Sequence changes in a nanobody modelled against ClpS

A methionine at the start of a helix was the most distinctive residue of the site, touched by both CDR1 and CDR3 of the starting nanobody. The target was the ATP-dependent Clp protease adapter protein ClpS from an unclassified Pseudanabaena. No binding measurements entered this work, and every structure and outcome was computed.

Target sequence: MSTETIERTSTVRKIAPRYRVLLHNDEYNSMEHVVETLMQVVNGLTQPQAVDIMMEAHTNGCALVITCVMEHAEFYCEGLQSKGLTSTIEPES

Starting nanobody, 124 residues: QVQLQESGGGLVQAGGSLRLSCAASGRTFSLLGMGWFRQAPGKEREFVAAVAWESGSTYYADSVKGRFTISRDNAKNTVFLQMNSLKPEDTAVYYCAGFTPSSTGPISNPFDYWGKGTQVTVSS

Backbone model:
């Protein structure tokens, strides 16, 4: 796949790059709101996963929420932002 | 509600070890995580370590990584902090802390439940 045969083999054949959706630490949004919002915006996240994301952001300043193609990453990032969370995206590599 | 009680503090020489315990009681089935903070004289309370209840994932402040280990005993709703290679700068009151799904604290300080603290003194 991404890897393909491969990485330098041709940028023309490279599939769309993936992006990391990040959640940043903040002093405003309650833990309850953060966990609920993560689960609502990123359908399929479980409560234990959302708690781990929140704890990583608390401990290290930011946490990886999900890695996906750009259109999905923008959708998730905007969804988190629309609920008041601090979220950004960055290239996986 | 959840009540937290620490034990195991004391006086120890630099390089030594101590093990702190925190027992949770009350509505403990609602806990999402527990951890430890500490406050040295004249300083602000700082995060030390935490464990997420369901996943078992552990989190540590940079100042204690490699020296402190947090663990839990699910059967007793008890969390432990094993502190090795203690330094005089680890001297502080250590507080057990916890949070639940209804906790209102922000990401920067999500812990709503606190014990009364236990003194740890590391002599040089």

Residues were numbered sequentially along each chain, without an antibody numbering scheme. In the starting model, CDR3 lay against a target loop running from Asn25 to Ser30 and a hydrophobic patch that included Met31, Val34, Met54 and Met55. CDR2 met the target helix carrying Asp52. All swaps were made in the nanobody, and each mutant was compared with its parent, the best design up to that point.

Mutant 1. Against the parent, swapping alanine 50 to phenylalanine, tyrosine 59 to isoleucine, serine 103 to threonine and isoleucine 107 to arginine likely lost heavily on binding. The complex could not be modelled with confidence. In the parent, CDR3 residue Ile107 had nestled among target Leu23, Asn25, Val34, Met54, Ala57 and His58, a largely nonpolar setting for a charged arginine. CDR2 residue Tyr59 had hydrogen-bonded to target Asp52, which an isoleucine side chain cannot do. Either change was a plausible cause, although neither was separated from the other swaps.

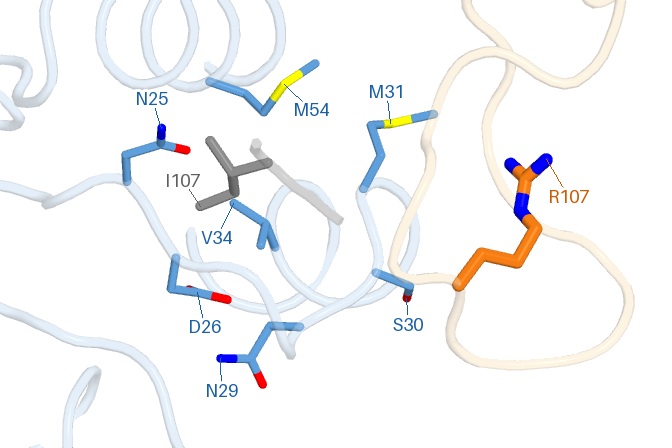
Isoleucine 107 to arginine, overlaid on the parent's pose near target Asn25, Val34 and Met54, with the old side chain gray, the new one orange and target residues blue. These views use one predicted model apiece and draw its polar contacts as dashes; some don't hold up in repeat predictions, and the text doesn't count them.

Mutant 2. With glutamate 54 to leucine, phenylalanine 99 to isoleucine and serine 102 to arginine, the predicted interface was worse than the parent's. The ring of Phe99 in CDR3 had spanned target Met31, Val51, Met54 and Met55, whereas the smaller isoleucine reached only Met31. Leu54 in CDR2 rested on target Pro48 as the glutamate had. Arg102 formed a salt bridge with target Glu32, and nanobody Ser103 gained contact with Met31, but the lost hydrophobic cover may have outweighed both.

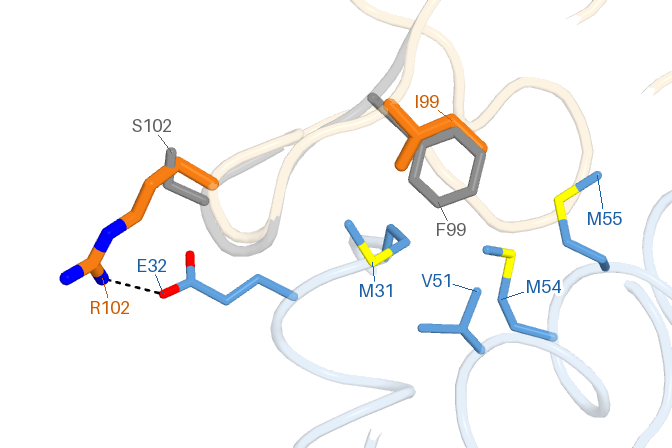
Phenylalanine 99 to isoleucine and serine 102 to arginine, with target Met31, Glu32, Val51, Met54 and Met55.

Mutant 3. The isoleucine 107 to methionine mutant was predicted to bind the target better. Methionine retained the packing against target Leu23, Asn25, Val34 and Met54 and the backbone hydrogen bond to His58. It gave up packing against Ala57 and His58 but added a backbone-to-backbone hydrogen bond with target Asn29. An unbranched, flexible and still nonpolar side chain may have filled the recess while letting the main chain settle against the target loop. This mutant became the parent.

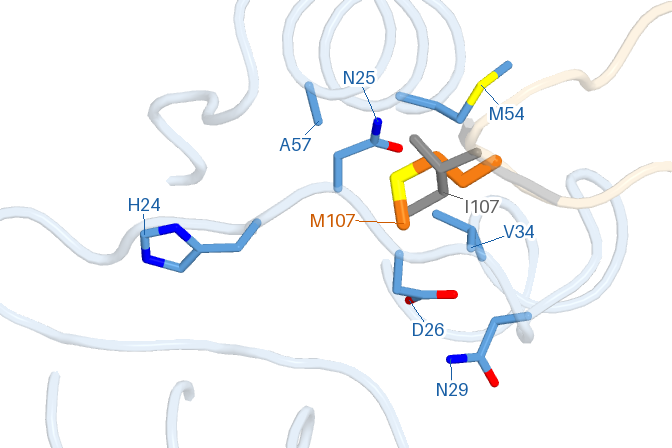
Isoleucine 107 to methionine among target Asn25, Asn29, Val34, Met54 and Ala57.

Mutant 4. For proline 101 to valine, binding was expected to be on par with the parent's. Both residues at this CDR3 position only grazed target Met31, Glu32 and Gln47. The loop apparently did not need the proline ring here, and the parent was retained.

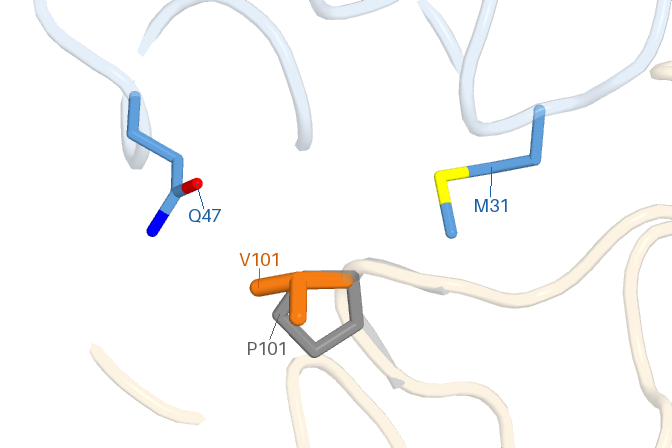
Proline 101 to valine beside target Met31 and Gln47.

Mutant 5. Threonine 100 to leucine likely lost to the parent on binding. Old and new residues alike made only marginal contact with target Met31, so the contacts did not explain the result. Threonine's hydroxyl or branched shape may have helped to support CDR3 itself.

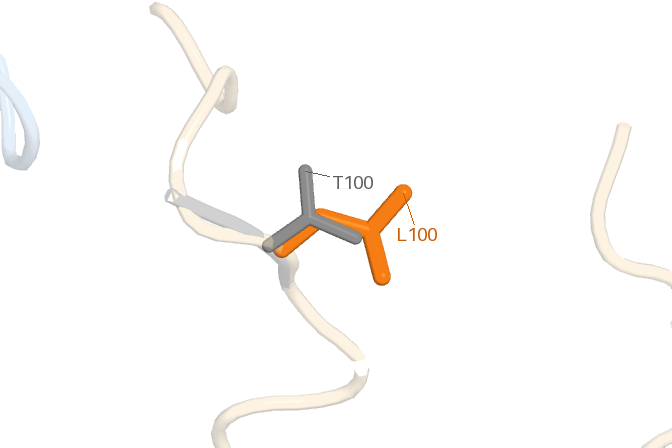
Threonine 100 to leucine, with no target residue close enough to be drawn.

Mutant 6. The computed interface for proline 110 to histidine was far worse than that of the parent, and no reliable docking emerged. Pro110 in CDR3 had fitted against target Met31, Met54 and His58. Histidine is larger and more polar and lacks proline's restraint on the backbone, so it could have crowded the patch, loosened the loop or both. Because this was a single swap, the effect could be assigned to position 110.

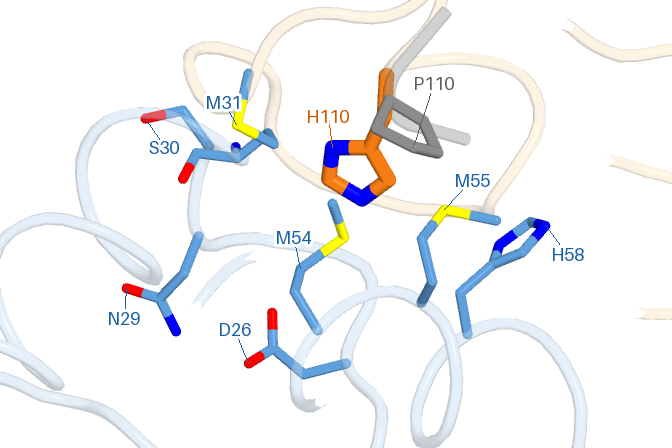
Proline 110 to histidine, overlaid on the parent's pose near target Met31, Met54 and His58.

Mutant 7. Combining serine 57 to alanine, phenylalanine 99 to tyrosine and serine 108 to arginine gave much weaker predicted binding. The nanobody's placement became uncertain. Tyrosine would have brought a hydroxyl toward the nonpolar target surface that Phe99 had covered. Ser108 in CDR3 had lain against target Glu27, its backbone bonded to Asn25, Asp26 and His58, and a long arginine might have disturbed that close approach despite the acidic neighbors. Ser57 in CDR2 had only brushed target Asp52.

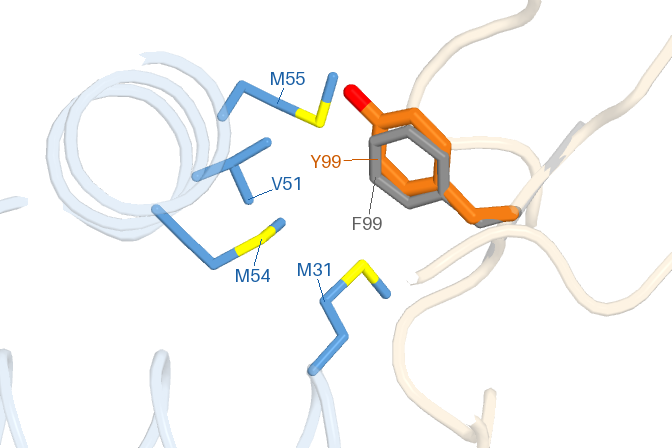
Phenylalanine 99 to tyrosine, with target Met31, Val51, Met54 and Met55.

Mutant 8. For serine 55 to histidine, the expected binding fell far below the parent's. This CDR2 residue still hydrogen-bonded to target Asp52 and now also touched Pro48 and Gln49, while framework Phe47 lost its contact with target His58. The bulkier ring may have shifted the nanobody on the helix, although the contact changes seemed modest for so large a drop.

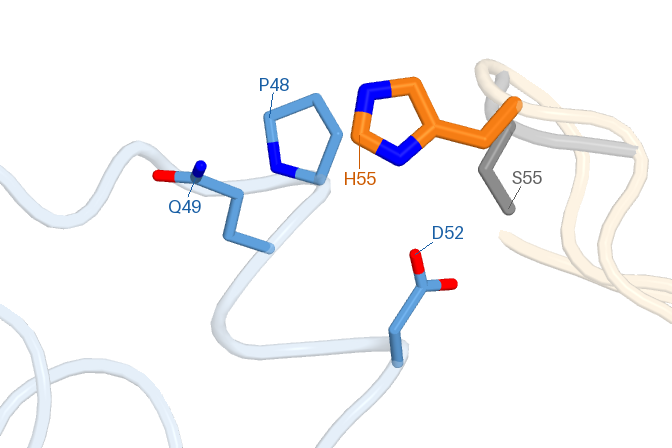
Serine 55 to histidine beside target Pro48, Gln49 and Asp52.

Mutant 9. Against the parent, serine 55 to alanine, tyrosine 59 to tryptophan, serine 102 to phenylalanine and serine 103 to asparagine together likely lost by a wide margin. No dependable complex was obtained. Alanine removed the hydroxyl through which Ser55 had bonded to target Asp52, and tryptophan removed that of Tyr59. The other swaps enlarged residues beside target Glu32, whose backbone had paired with that of Ser103. The individual contributions could not be resolved.

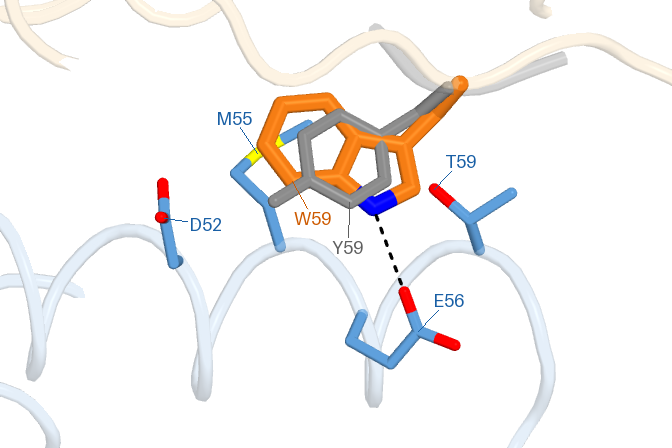
Tyrosine 59 to tryptophan, with target Asp52, Met55, Glu56 and Thr59.

Mutant 10. With threonine 100 to serine, proline 106 to phenylalanine, serine 108 to tyrosine and asparagine 109 to tyrosine, the modelled interface was much poorer than the parent's. The binding geometry was left undefined. Pro106 and Ser108 had both rested on target Glu27, while Thr100 and Asn109 had scarcely reached the target. Three new aromatic rings in this stretch of CDR3, together with the loss of a proline, may have been incompatible with its close fit to the target loop.

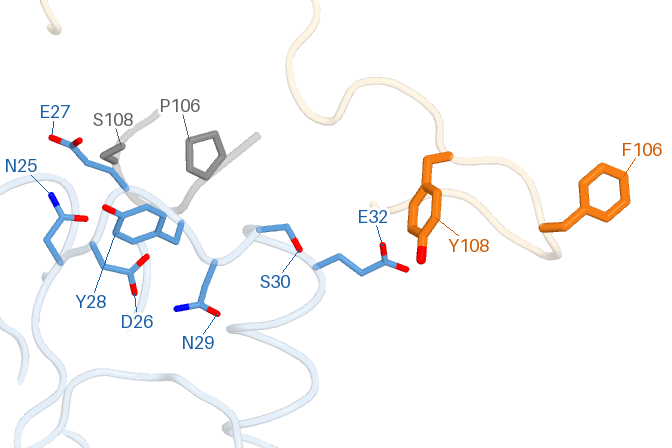
Serine 108 to tyrosine and proline 106 to phenylalanine, overlaid on the parent's pose along target Asn25 to Ser30.

Mutant 11. The mutant carrying alanine 52 to valine, serine 55 to glycine and phenylalanine 99 to isoleucine was predicted to bind far worse. It yielded no trustworthy pose. Glycine could not reproduce the Ser55 side-chain bond to target Asp52, and valine added bulk where CDR2 residue Ala52 had just skimmed target Val51 and Asp52. Isoleucine at 99 had already covered less of the hydrophobic patch in mutant 2, so both loops may have been compromised.

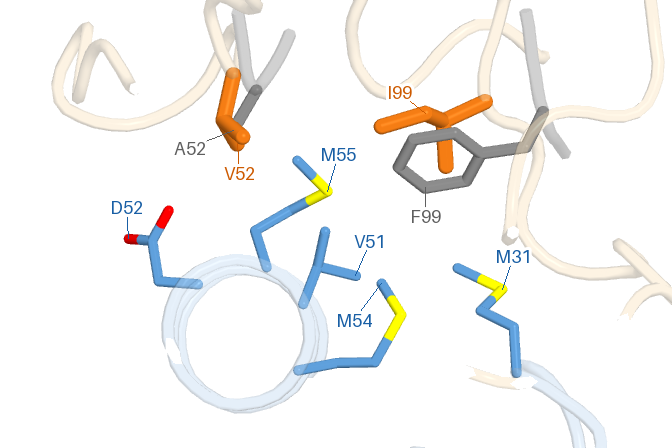
Phenylalanine 99 to isoleucine and alanine 52 to valine, with target Met31, Val51, Asp52, Met54 and Met55.

Mutant 12. For serine 57 to threonine, tyrosine 59 to tryptophan and glycine 105 to lysine, binding was expected to be about the same as the parent's. Trp59 lay across target Asp52, Met55, Glu56 and Thr59 and hydrogen-bonded to Glu56 instead of Asp52, which gained a bond from Thr57. Lys105 in CDR3 kept the glycine's backbone bond to target Met31. Nanobody Ser103 and Met107 picked up packing against target Met31 and Asp26, respectively, but target His58 lost its contact with Phe47 and its bond to the Met107 backbone. Gains and losses seemingly balanced, and the parent was kept. Tryptophan at 59 was thus tolerable in this setting and was unlikely by itself to explain mutant 9.

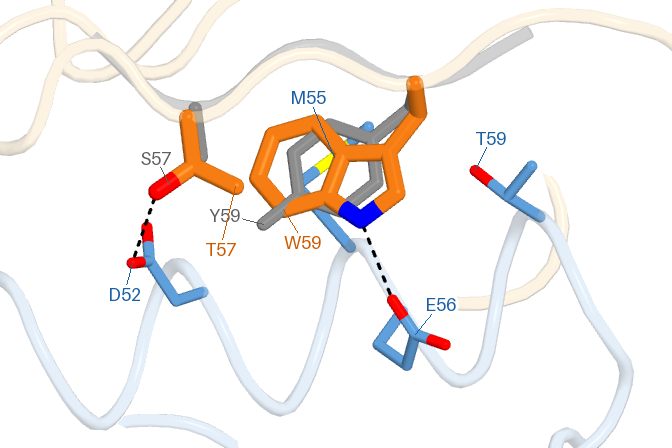
Tyrosine 59 to tryptophan and serine 57 to threonine, with target Asp52, Met55, Glu56 and Thr59.

Mutant 13. Tyrosine 59 to leucine, serine 103 to arginine and phenylalanine 111 to leucine likely lost badly on binding against the parent. The model gave no clear placement. Leucine at 59 offered neither a broad ring to cover the target helix nor a donor for its acidic residues. Arginine might have strained the backbone pairing of position 103 with target Glu32. Phe111 in CDR3 had only lightly touched target Met55 and His58 in this parent.

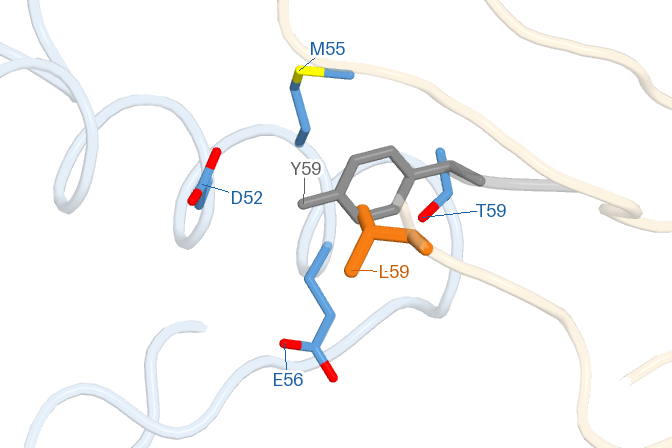
Tyrosine 59 to leucine, with target Asp52, Met55, Glu56 and Thr59.

Mutant 14. The predicted interface for glutamate 54 to leucine, tyrosine 59 to histidine and threonine 100 to leucine was far worse than the parent's, with no convincing pose. Histidine can donate a hydrogen bond, but its smaller ring may not have both covered target Met55 and reached Asp52 or Glu56. Leu100 had been unfavorable alone in mutant 5, and Leu54 had also appeared in mutant 2, so position 59 could not be singled out.

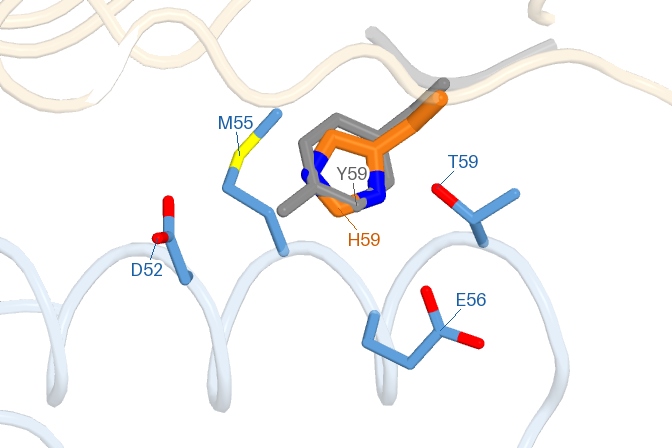
Tyrosine 59 to histidine, with target Asp52, Met55, Glu56 and Thr59.

Mutant 15. With tyrosine 59 to tryptophan, proline 101 to valine, serine 102 to aspartate and glycine 105 to lysine, the nanobody was predicted to bind the target better. Trp59 again covered the helix and bonded to target Glu56, Lys105 held the backbone bond to Met31, and the unchanged Ser57 now bonded to Asp52. The added packing by Ser103 and Met107 recurred, as did the loss of the Phe47 contact with target His58. Unlike in mutant 12, however, the Met107 backbone stayed bonded to His58, which may have contributed to the difference. Val101 and Asp102 hardly touched the target, and no single swap could be credited. All four were carried into the new parent.

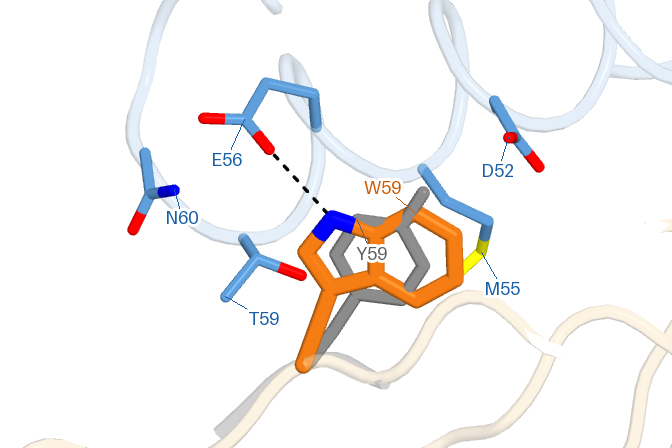
Tyrosine 59 to tryptophan, with target Asp52, Met55, Glu56, Thr59 and Asn60.

Mutant 16. For tryptophan 53 to isoleucine, serine 57 to threonine and phenylalanine 111 to tyrosine, binding was expected to be stronger than the parent's. Position 53 in CDR2 made no persistent target contact with either residue, and Thr57 preserved the hydrogen bond to target Asp52. Tyr111 only skirted target Met55 and His58, whereas Phe111 had packed against Met55 in this parent. Met107 lost contact with target Leu23, and the Ser108 backbone lost its bond to Asn25. These contacts did not account for the gain, which may have arisen within the nanobody's loops. All three swaps were kept.

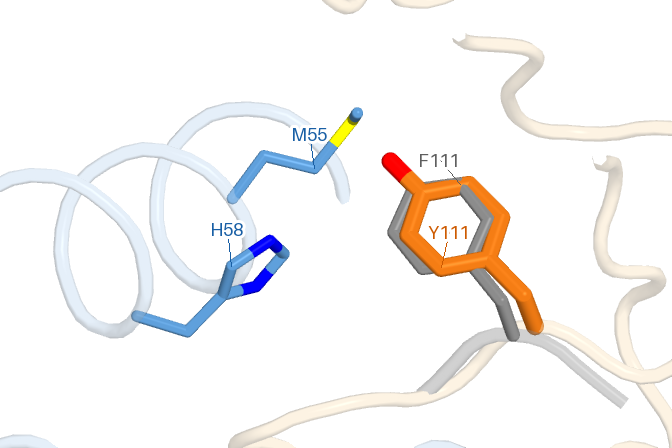
Phenylalanine 111 to tyrosine beside target Met55 and His58.

Mutant 16 was the best design overall, with a confidently modelled interface and far better predicted binding than the starting nanobody. It combined the swaps of mutants 3, 15 and 16: Ile53, Thr57, Trp59, Val101, Asp102, Lys105, Met107 and Tyr111.

Final sequence: QVQLQESGGGLVQAGGSLRLSCAASGRTFSLLGMGWFRQAPGKEREFVAAVAIESGTTWYADSVKGRFTISRDNAKNTVFLQMNSLKPEDTAVYYCAGFTVDSTKPMSNPYDYWGKGTQVTVSS

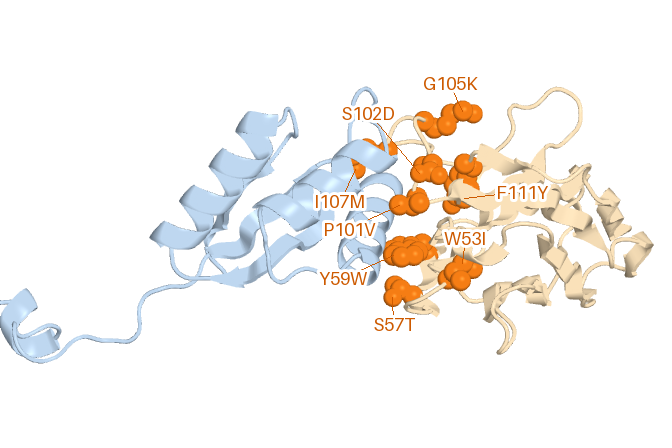
The whole final complex, with the target pale blue, the nanobody pale orange and the side chains that differed from the start as orange spheres.

The predictions favored a binder that covered the hydrophobic patch around target Met31 and Met54 with well-fitted nonpolar side chains: phenylalanine at 99, methionine at 107 and proline at 110, supported by the untested Leu32 of CDR1. Methionine at 107 was the only swap shown to help on its own. The favored designs also kept CDR3 backbone bonds from positions 103, 105, 107 and 108 to target Glu32, Met31, Asn29 and Asp26, respectively. On the helix, they placed small hydroxyl residues at 55 and 57 against target Asp52, and a large aromatic hydrogen-bond donor at 59, tyrosine or tryptophan, across Met55 and Glu56.

The predictions disfavored histidine at 55 or 110 and leucine at 100, each tested alone. On the weaker evidence of combined swaps, they also argued against replacing Phe99, placing a smaller residue at 59 or a charge at 107, and enlarging 103, 106 or 108. Charge pairing with target Glu32 was a poor guide, since a mutant with a salt bridge from position 102 fared worse, while the final design tolerated the like-charged Asp102 close by.